The starting design was an antibody Fv that lay across the strands and adjoining loops of an RNA-binding S4 domain-containing protein from Acuticoccus. All structures and binding outcomes here were computed, and no affinity was measured.

Target sequence: MADDATGQRLDKWLCYARFAKTRTVAQALVEGGKVRVNRVKITQPSRTVRTDDVLTIRLPRDVRVVRVIGFSDRRVSPAETAALYVILSDDG

Starting design: VH: QVQLVQSGAEVKKPGSSVKVSCKASGGSINDLATSWVRQAPGQGLEWMGGIIAGFGIINYAQKFQGRVTITADESSAYMELSSLRSEDTAVYYCATFLIGSGELGLVYWGQGTLVTVSS VL: DIQMTQSPSTLSASVGDRVTITCRASQNIFKVLAWYQQKPGKAPNLLIYKASKLYTGVPSRFSGSGSGTEFTLTISSLQPDDLATYYCQQSYSLYTFGQGTKVEVK

Predicted starting complex, target first:
Amino acid sequence: MADDATGQRLDKWLCYARFAKTRTVAQALVEGGKVRVNRVKITQPSRTVRTDDVLTIRLPRDVRVVRVIGFSDRRVSPAETAALYVILSDDG
Amino acid sequence: QVQLVQSGAEVKKPGSSVKVSCKASGGSINDLATSWVRQAPGQGLEWMGGIIAGFGIINYAQKFQGRVTITADESSAYMELSSLRSEDTAVYYCATFLIGSGELGLVYWGQGTLVTVSS
Amino acid sequence: DIQMTQSPSTLSASVGDRVTITCRASQNIFKVLAWYQQKPGKAPNLLIYKASKLYTGVPSRFSGSGSGTEFTLTISSLQPDDLATYYCQQSYSLYTFGQGTKVEVK
């Protein structure tokens, strides 16, 4: 797992947490204004995400509000995403 | 530095309701994840529910679902507990952390509000 | 709701002893666990977050470990100031406190 203190680039995190299939798609989400970090719209894919950041992610079929709890050095399986974030918008 | 100040102690009759306030200073309530935690005399800590006001997200512990209502305005969070019973006699705390701080624990605690339900 | 079970409920130890408190979760909470210290008449204070990270100003004799379902708080050398009740708390899915562990001096 990546170091919690340092965080991770937003585009990497989105890709590795499976909100985008590739880094390029993740970069497009960010540059297209589809992602907010702690309520602030972020258009720089290189913006560092840290533990306890709350992301709002606008997907084609869905809007997800998630709390970051971890980082990976690779794109994880669907089951492994539970180690990276907690969904706030669906489970309340 | 966030500081939390709660409303004063209350004495209530069974069947009534109580509303406890928690005023935040040194930060905006919208930047906080705020929880309500109670402690009956001689007992442990019990999470009741919480609000992430900046996201409009409110959650309740299953035990209190239906009796507790948590709200917030710009400066304060509120917890209202209805249909009070003697077992609800406790100190009620608000406790928060700053969203995005990298800390997943409740860092700032109010002074507590004693609610006594006399039967 | 995720249940948190602490053991022991009460612990008697001498000054200088190594003290260990265990907390078990009813399901995987990864490392989303905090430890609190509470002294009589006061609100709890955060000691440890993310299972093992020491909060600012907490003495280095406190440490935490574990992940998944089993977690430990250790006091390497008990001091008189450490007489308190200790709580674990998960925040992976909502919040749940353990029932507490009261540490007393022999």

Numbering runs sequentially along each chain, with binder residues marked heavy or light. In CDR-H2, heavy Phe55 rested on target Asn38, Arg39, Val54 and Val65, and heavy Ile57 on target Leu88. CDR-H3 gathered around target Thr51, Asp52 and Val54. The light chain covered target Thr51, Arg67, Ile69 and Val86, and reached the helical Ala82 and Ala83. Each variant was built on the running best and compared with it.

## Heavy I57S

Heavy I57S lowered predicted affinity sharply. The isoleucine had lain against Leu88 on a target strand, and with serine the complex could not be placed reliably. A small polar side chain probably could not replace that hydrophobic contact.

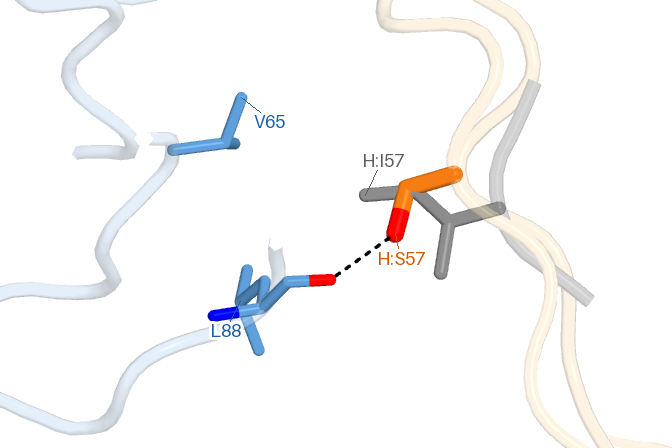
Heavy I57S near target Val65 and Leu88, with the old side chain in gray, the new one in orange and target residues in blue. Dashes in these pictures mark polar contacts in a single prediction; the text goes by what most predictions agree on, which may be fewer bonds.

## Heavy F55L

With heavy F55L, predicted affinity was far lower. The phenylalanine had spanned target Asn38, Arg39, Val54 and Val65, whereas the leucine variant had no dependable binding geometry. Since leucine is also hydrophobic, the patch seemed to need the size or flat face of the ring.

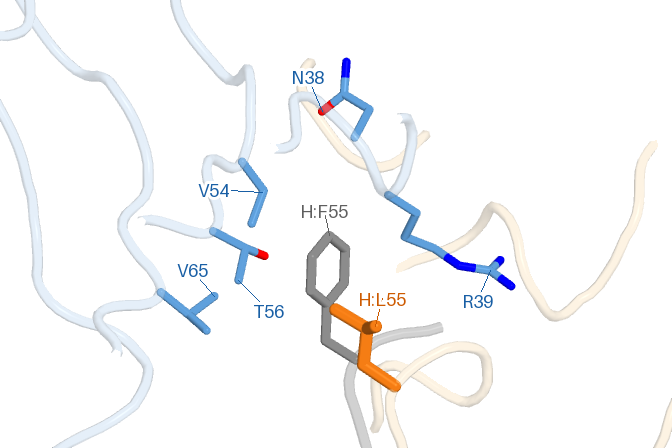
Heavy F55L, laid onto the earlier design's pose, beside target Asn38, Arg39, Val54, Thr56 and Val65.

## Heavy N59H

Heavy N59H left predicted affinity about the same. The asparagine in CDR-H2 had made no persistent contact, while histidine hydrogen-bonded to the backbone of target Leu88 and touched Asp91. Contacts so near the target's possibly mobile C-terminus may have been worth little, and the mutation was not kept.

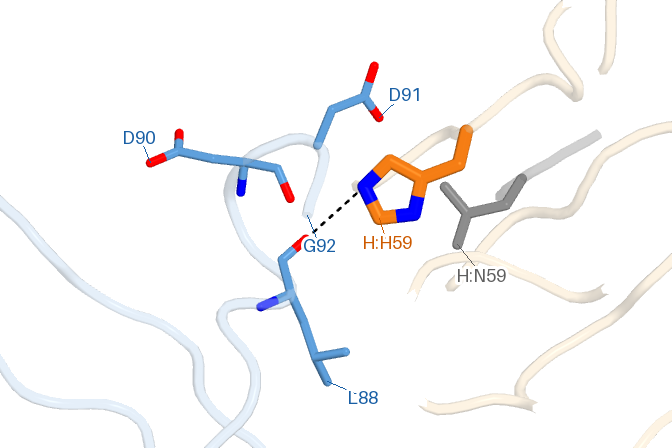
Heavy N59H with target Leu88, Asp90, Asp91 and Gly92.

## Light K50Y

Predicted affinity was higher with light K50Y, which became the running best. Lysine at this CDR-L2 position had leaned on target Thr51. Tyrosine kept that contact, reached target Ile69 and hydrogen-bonded to its backbone. A rigid ring with a polar tip plausibly suited a site offering both nonpolar surface and an exposed backbone group.

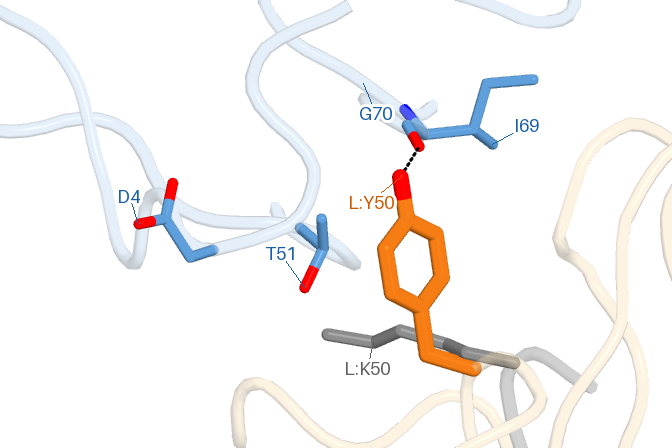
Light K50Y among target Asp4, Thr51, Ile69 and Gly70.

## Light F30R

Light F30R gave lower predicted affinity and was discarded. Both side chains lay against target Ala82 and Ala83 from CDR-L1, so the contacts alone did not explain the decline. The alanines' methyl groups probably suited an aromatic ring better than a flexible, charged chain.

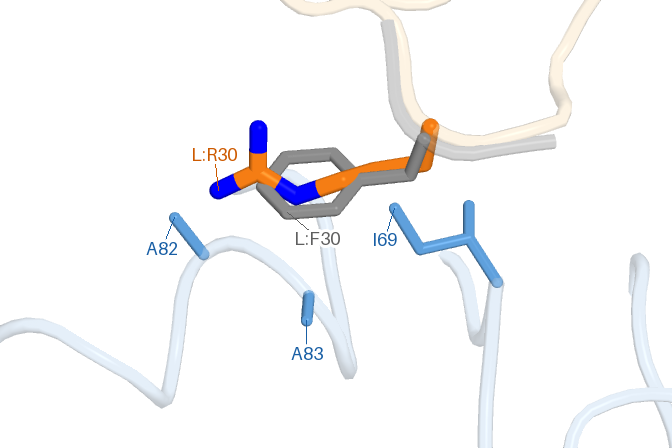
Light F30R with target Ile69, Ala82 and Ala83.

## Heavy L104E/light V32Q

The pair heavy L104E/light V32Q lowered predicted affinity. In the running best, heavy Leu104 of CDR-H3 had sat against target Asp52 and Arg67. Glutamate formed a salt bridge with the arginine but also brought negative charge close to the aspartate. Light Gln32 still touched target Ile69, as valine had, while light Tyr50 lost its packing against that residue. Charge repulsion or added polarity beside the isoleucine could have been responsible; the variant did not separate them, and neither mutation was kept.

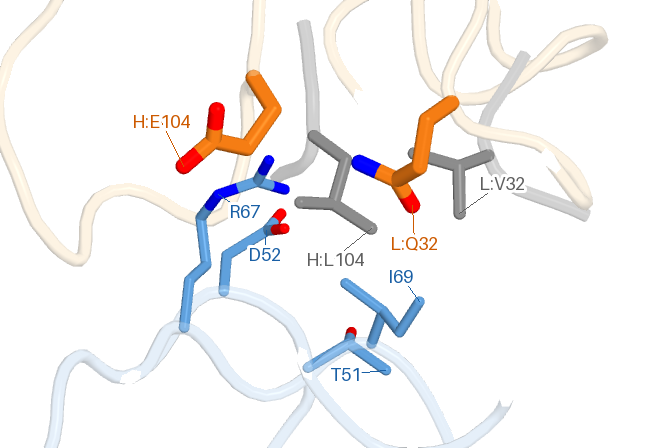
Heavy L104E/light V32Q with target Thr51, Asp52, Arg67 and Ile69.

## Light Y92E

A large drop in predicted affinity followed light Y92E. This CDR-L3 tyrosine had covered target Ile69 and Val86 and hydrogen-bonded to the backbone of Ala82. No trustworthy arrangement emerged with glutamate, which presumably lacked the ring's reach and put a charge against a hydrophobic patch.

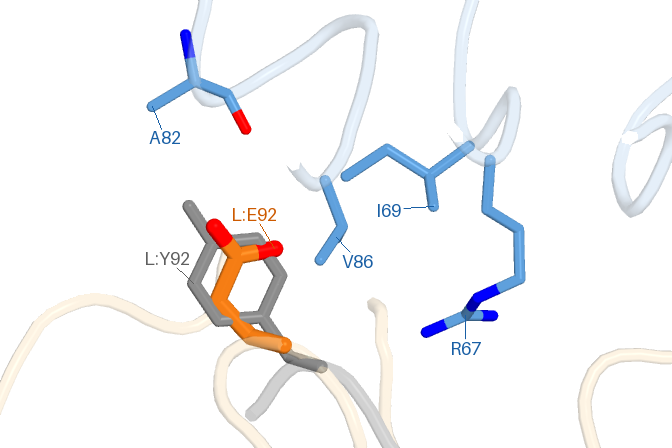
Light Y92E beside target Arg67, Ile69, Ala82 and Val86.

## Heavy L104M/light K53R

Together, heavy L104M/light K53R raised predicted affinity, and both were carried forward. Where leucine had met target Asp52 and Arg67, methionine lay along Thr51, Asp52 and Ile69. In CDR-L2, light Lys53 had only grazed target Ala5, whereas arginine hydrogen-bonded to Thr51. The gain could have come from methionine's flexible fit, the new hydrogen bond or both.

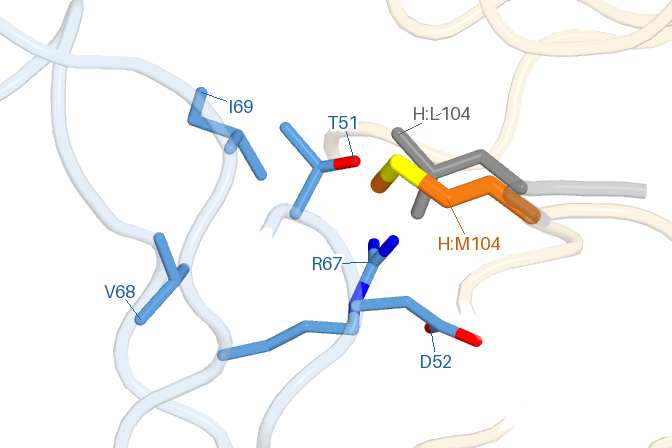
Heavy L104M with target Thr51, Asp52, Arg67, Val68 and Ile69.

## Heavy D31N/light Y50K

For heavy D31N/light Y50K, predicted affinity was lower, and the running best stood. Heavy Asp31 in CDR-H1 had formed a salt bridge with target Arg39. Neutral asparagine hardly reached the arginine, and the backbone hydrogen bond from heavy Asn30 to it disappeared too.

Light Lys50 retained a hydrogen bond to the backbone of target Ile69 and gained a salt bridge with Asp4. However, tyrosine's packing on target Thr51 was gone, as was the bond from light Arg53 to that threonine. The new salt bridge apparently did not offset these losses, though the cost could not be divided between the mutations.

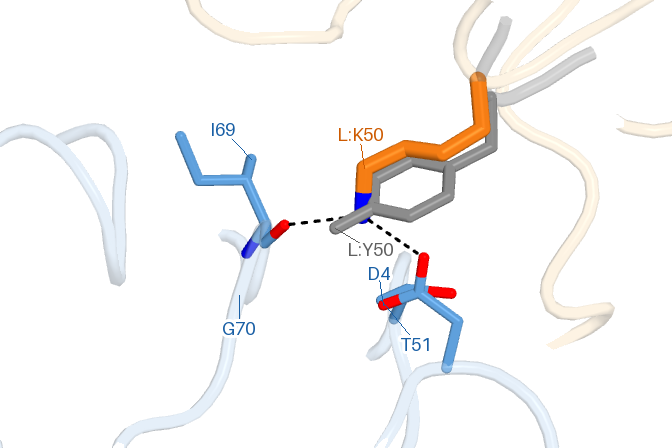
Light Y50K with target Asp4, Thr51, Ile69 and Gly70.

## Heavy L98M

Heavy L98M made no appreciable difference to predicted affinity and was not retained. Leucine had merely brushed target Asp52, and methionine found no lasting partner. This CDR-H3 side chain seemed to contribute little directly.

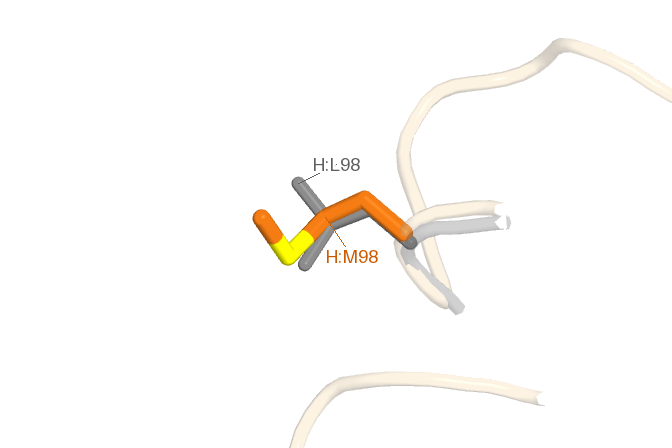
Heavy L98M, with no target residue near enough to be drawn.

## Heavy M104I

Predicted affinity fell with heavy M104I, so methionine stayed. It had touched target Thr51, Asp52 and Ile69, of which isoleucine kept only Asp52. The shorter, β-branched side chain probably could not follow the surface as far, suggesting that shape mattered beyond hydrophobicity.

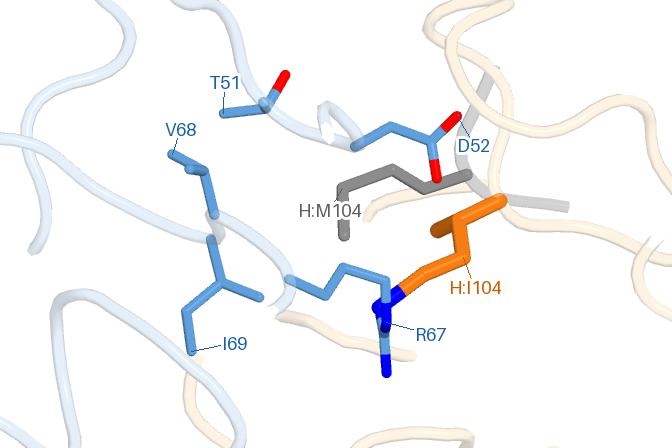
Heavy M104I with target Thr51, Asp52, Arg67, Val68 and Ile69.

## Heavy F97K

Heavy F97K produced higher predicted affinity and became the running best. Phenylalanine had rested against target Asp52 without complementing its charge, whereas lysine formed a salt bridge with it. The backbones of heavy Ser101 and Gly102 also gained hydrogen bonds to that aspartate, although heavy Met104 lost contact with target Ile69. The lysine appeared to help CDR-H3 settle around the carboxylate.

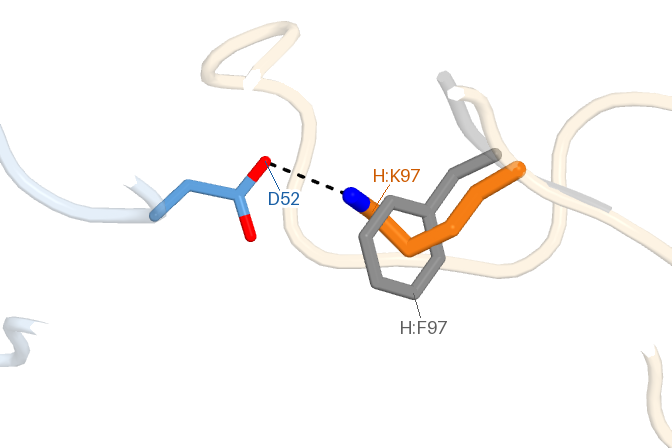
Heavy F97K beside target Asp52.

## Light Y50K

Introduced alone, light Y50K made predicted affinity much lower and was rejected. Lysine touched and hydrogen-bonded to target Thr51, but tyrosine's bond to the backbone of target Ile69 was lost. Light Arg53 also let go of target Thr51, and the distant heavy Ile57 of target Ser89, hinting at a wider shift. Every comparison at this position favored tyrosine, perhaps because its ring supported the interface more firmly than a flexible chain.

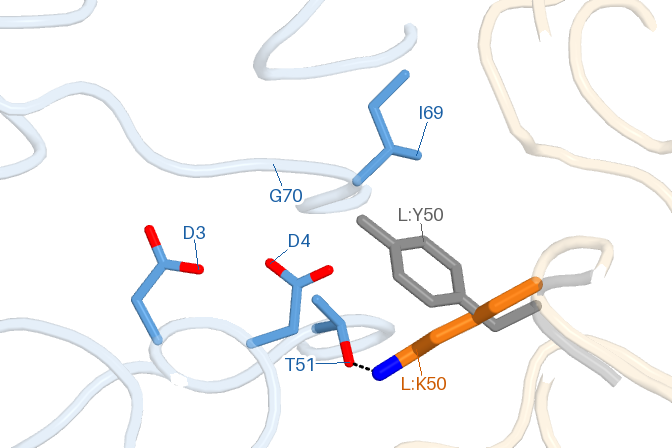
Light Y50K with target Asp3, Asp4, Thr51, Ile69 and Gly70.

## Light R53N

Predicted affinity was essentially unchanged by light R53N, and arginine was retained. Its hydrogen bond to target Thr51 vanished, and asparagine made no regular contact in its place. That bond therefore seemed dispensable here. This hinted that methionine had mattered more in heavy L104M/light K53R, although heavy L104M was never tested alone.

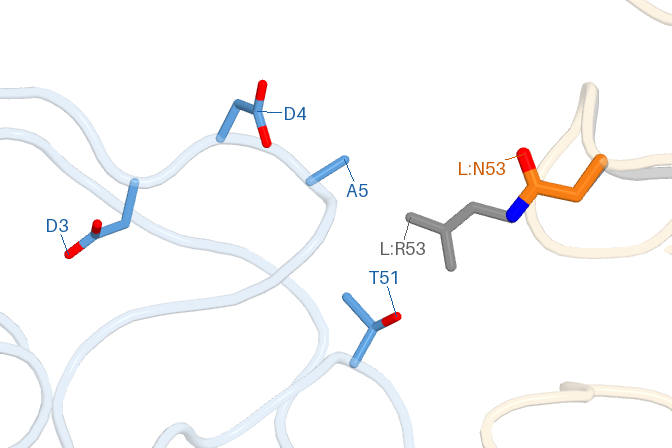
Light R53N with target Asp3, Asp4, Ala5 and Thr51.

## Heavy S101V

Heavy S101V resulted in lower predicted affinity and was set aside. The serine's backbone had hydrogen-bonded to target Asp52. Valine made only glancing contact, and the backbone of heavy Gly100 bonded to the aspartate instead. A bulkier, β-branched residue may have pushed the loop into a less favorable shape.

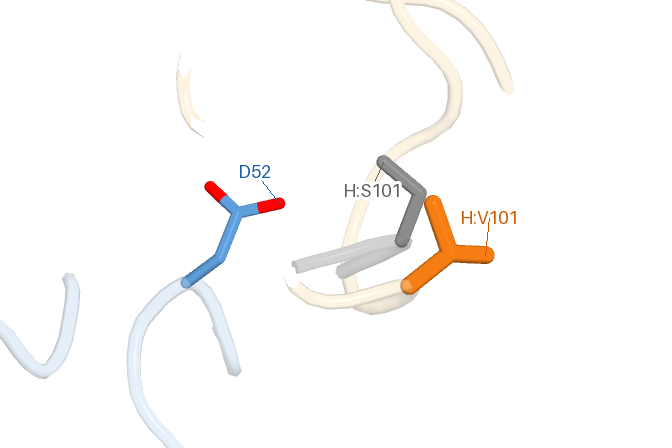
Heavy S101V beside target Asp52.

## What the target favored

The best design overall combined heavy F97K/L104M with light K50Y/K53R. Its predicted affinity was far higher than that of the starting design, and its interface was modelled with confidence.

Final design: VH: QVQLVQSGAEVKKPGSSVKVSCKASGGSINDLATSWVRQAPGQGLEWMGGIIAGFGIINYAQKFQGRVTITADESSAYMELSSLRSEDTAVYYCATKLIGSGEMGLVYWGQGTLVTVSS VL: DIQMTQSPSTLSASVGDRVTITCRASQNIFKVLAWYQQKPGKAPNLLIYYASRLYTGVPSRFSGSGSGTEFTLTISSLQPDDLATYYCQQSYSLYTFGQGTKVEVK

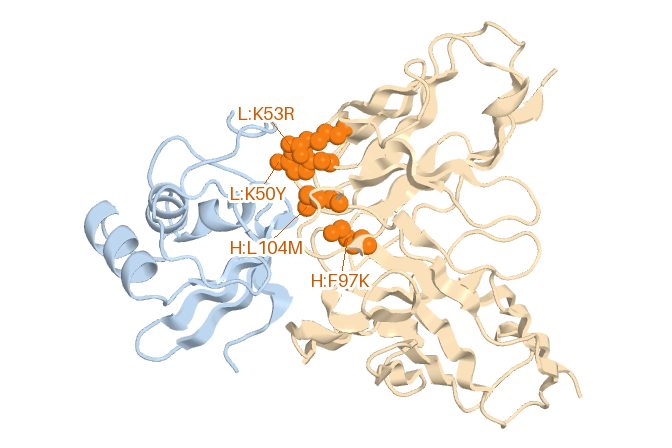
The whole final complex, with the target in pale blue, the binder in pale orange and the side chains that differ from the start as orange spheres.

The predictions favored large hydrophobic or aromatic side chains over the target's nonpolar patches: heavy Phe55 on Val54 and Val65, heavy Ile57 on Leu88, and light Phe30 on Ala82 and Ala83. Tyrosine suited sites that combined packing with a backbone partner, with light Tyr50 at target Thr51 and Ile69, and light Tyr92 at target Ile69, Val86 and Ala82.

Around target Asp52, they favored a positive charge at heavy 97, a small serine at heavy 101 and a flexible methionine at heavy 104, which finally lay against target Asp52 and Arg67. The salt bridge from heavy Asp31 to target Arg39 seemed worth preserving, though it was never tested separately. Heavy 59, heavy 98 and light 53 tolerated the substitutions tried.

The changes to avoid, by these predictions, were shrinking the CDR-H2 hydrophobic residues, replacing the light-chain aromatics with charged ones, and placing β-branched residues at heavy 101 or 104. An acidic residue near target Asp52 was also suspect, even when it gained a salt bridge.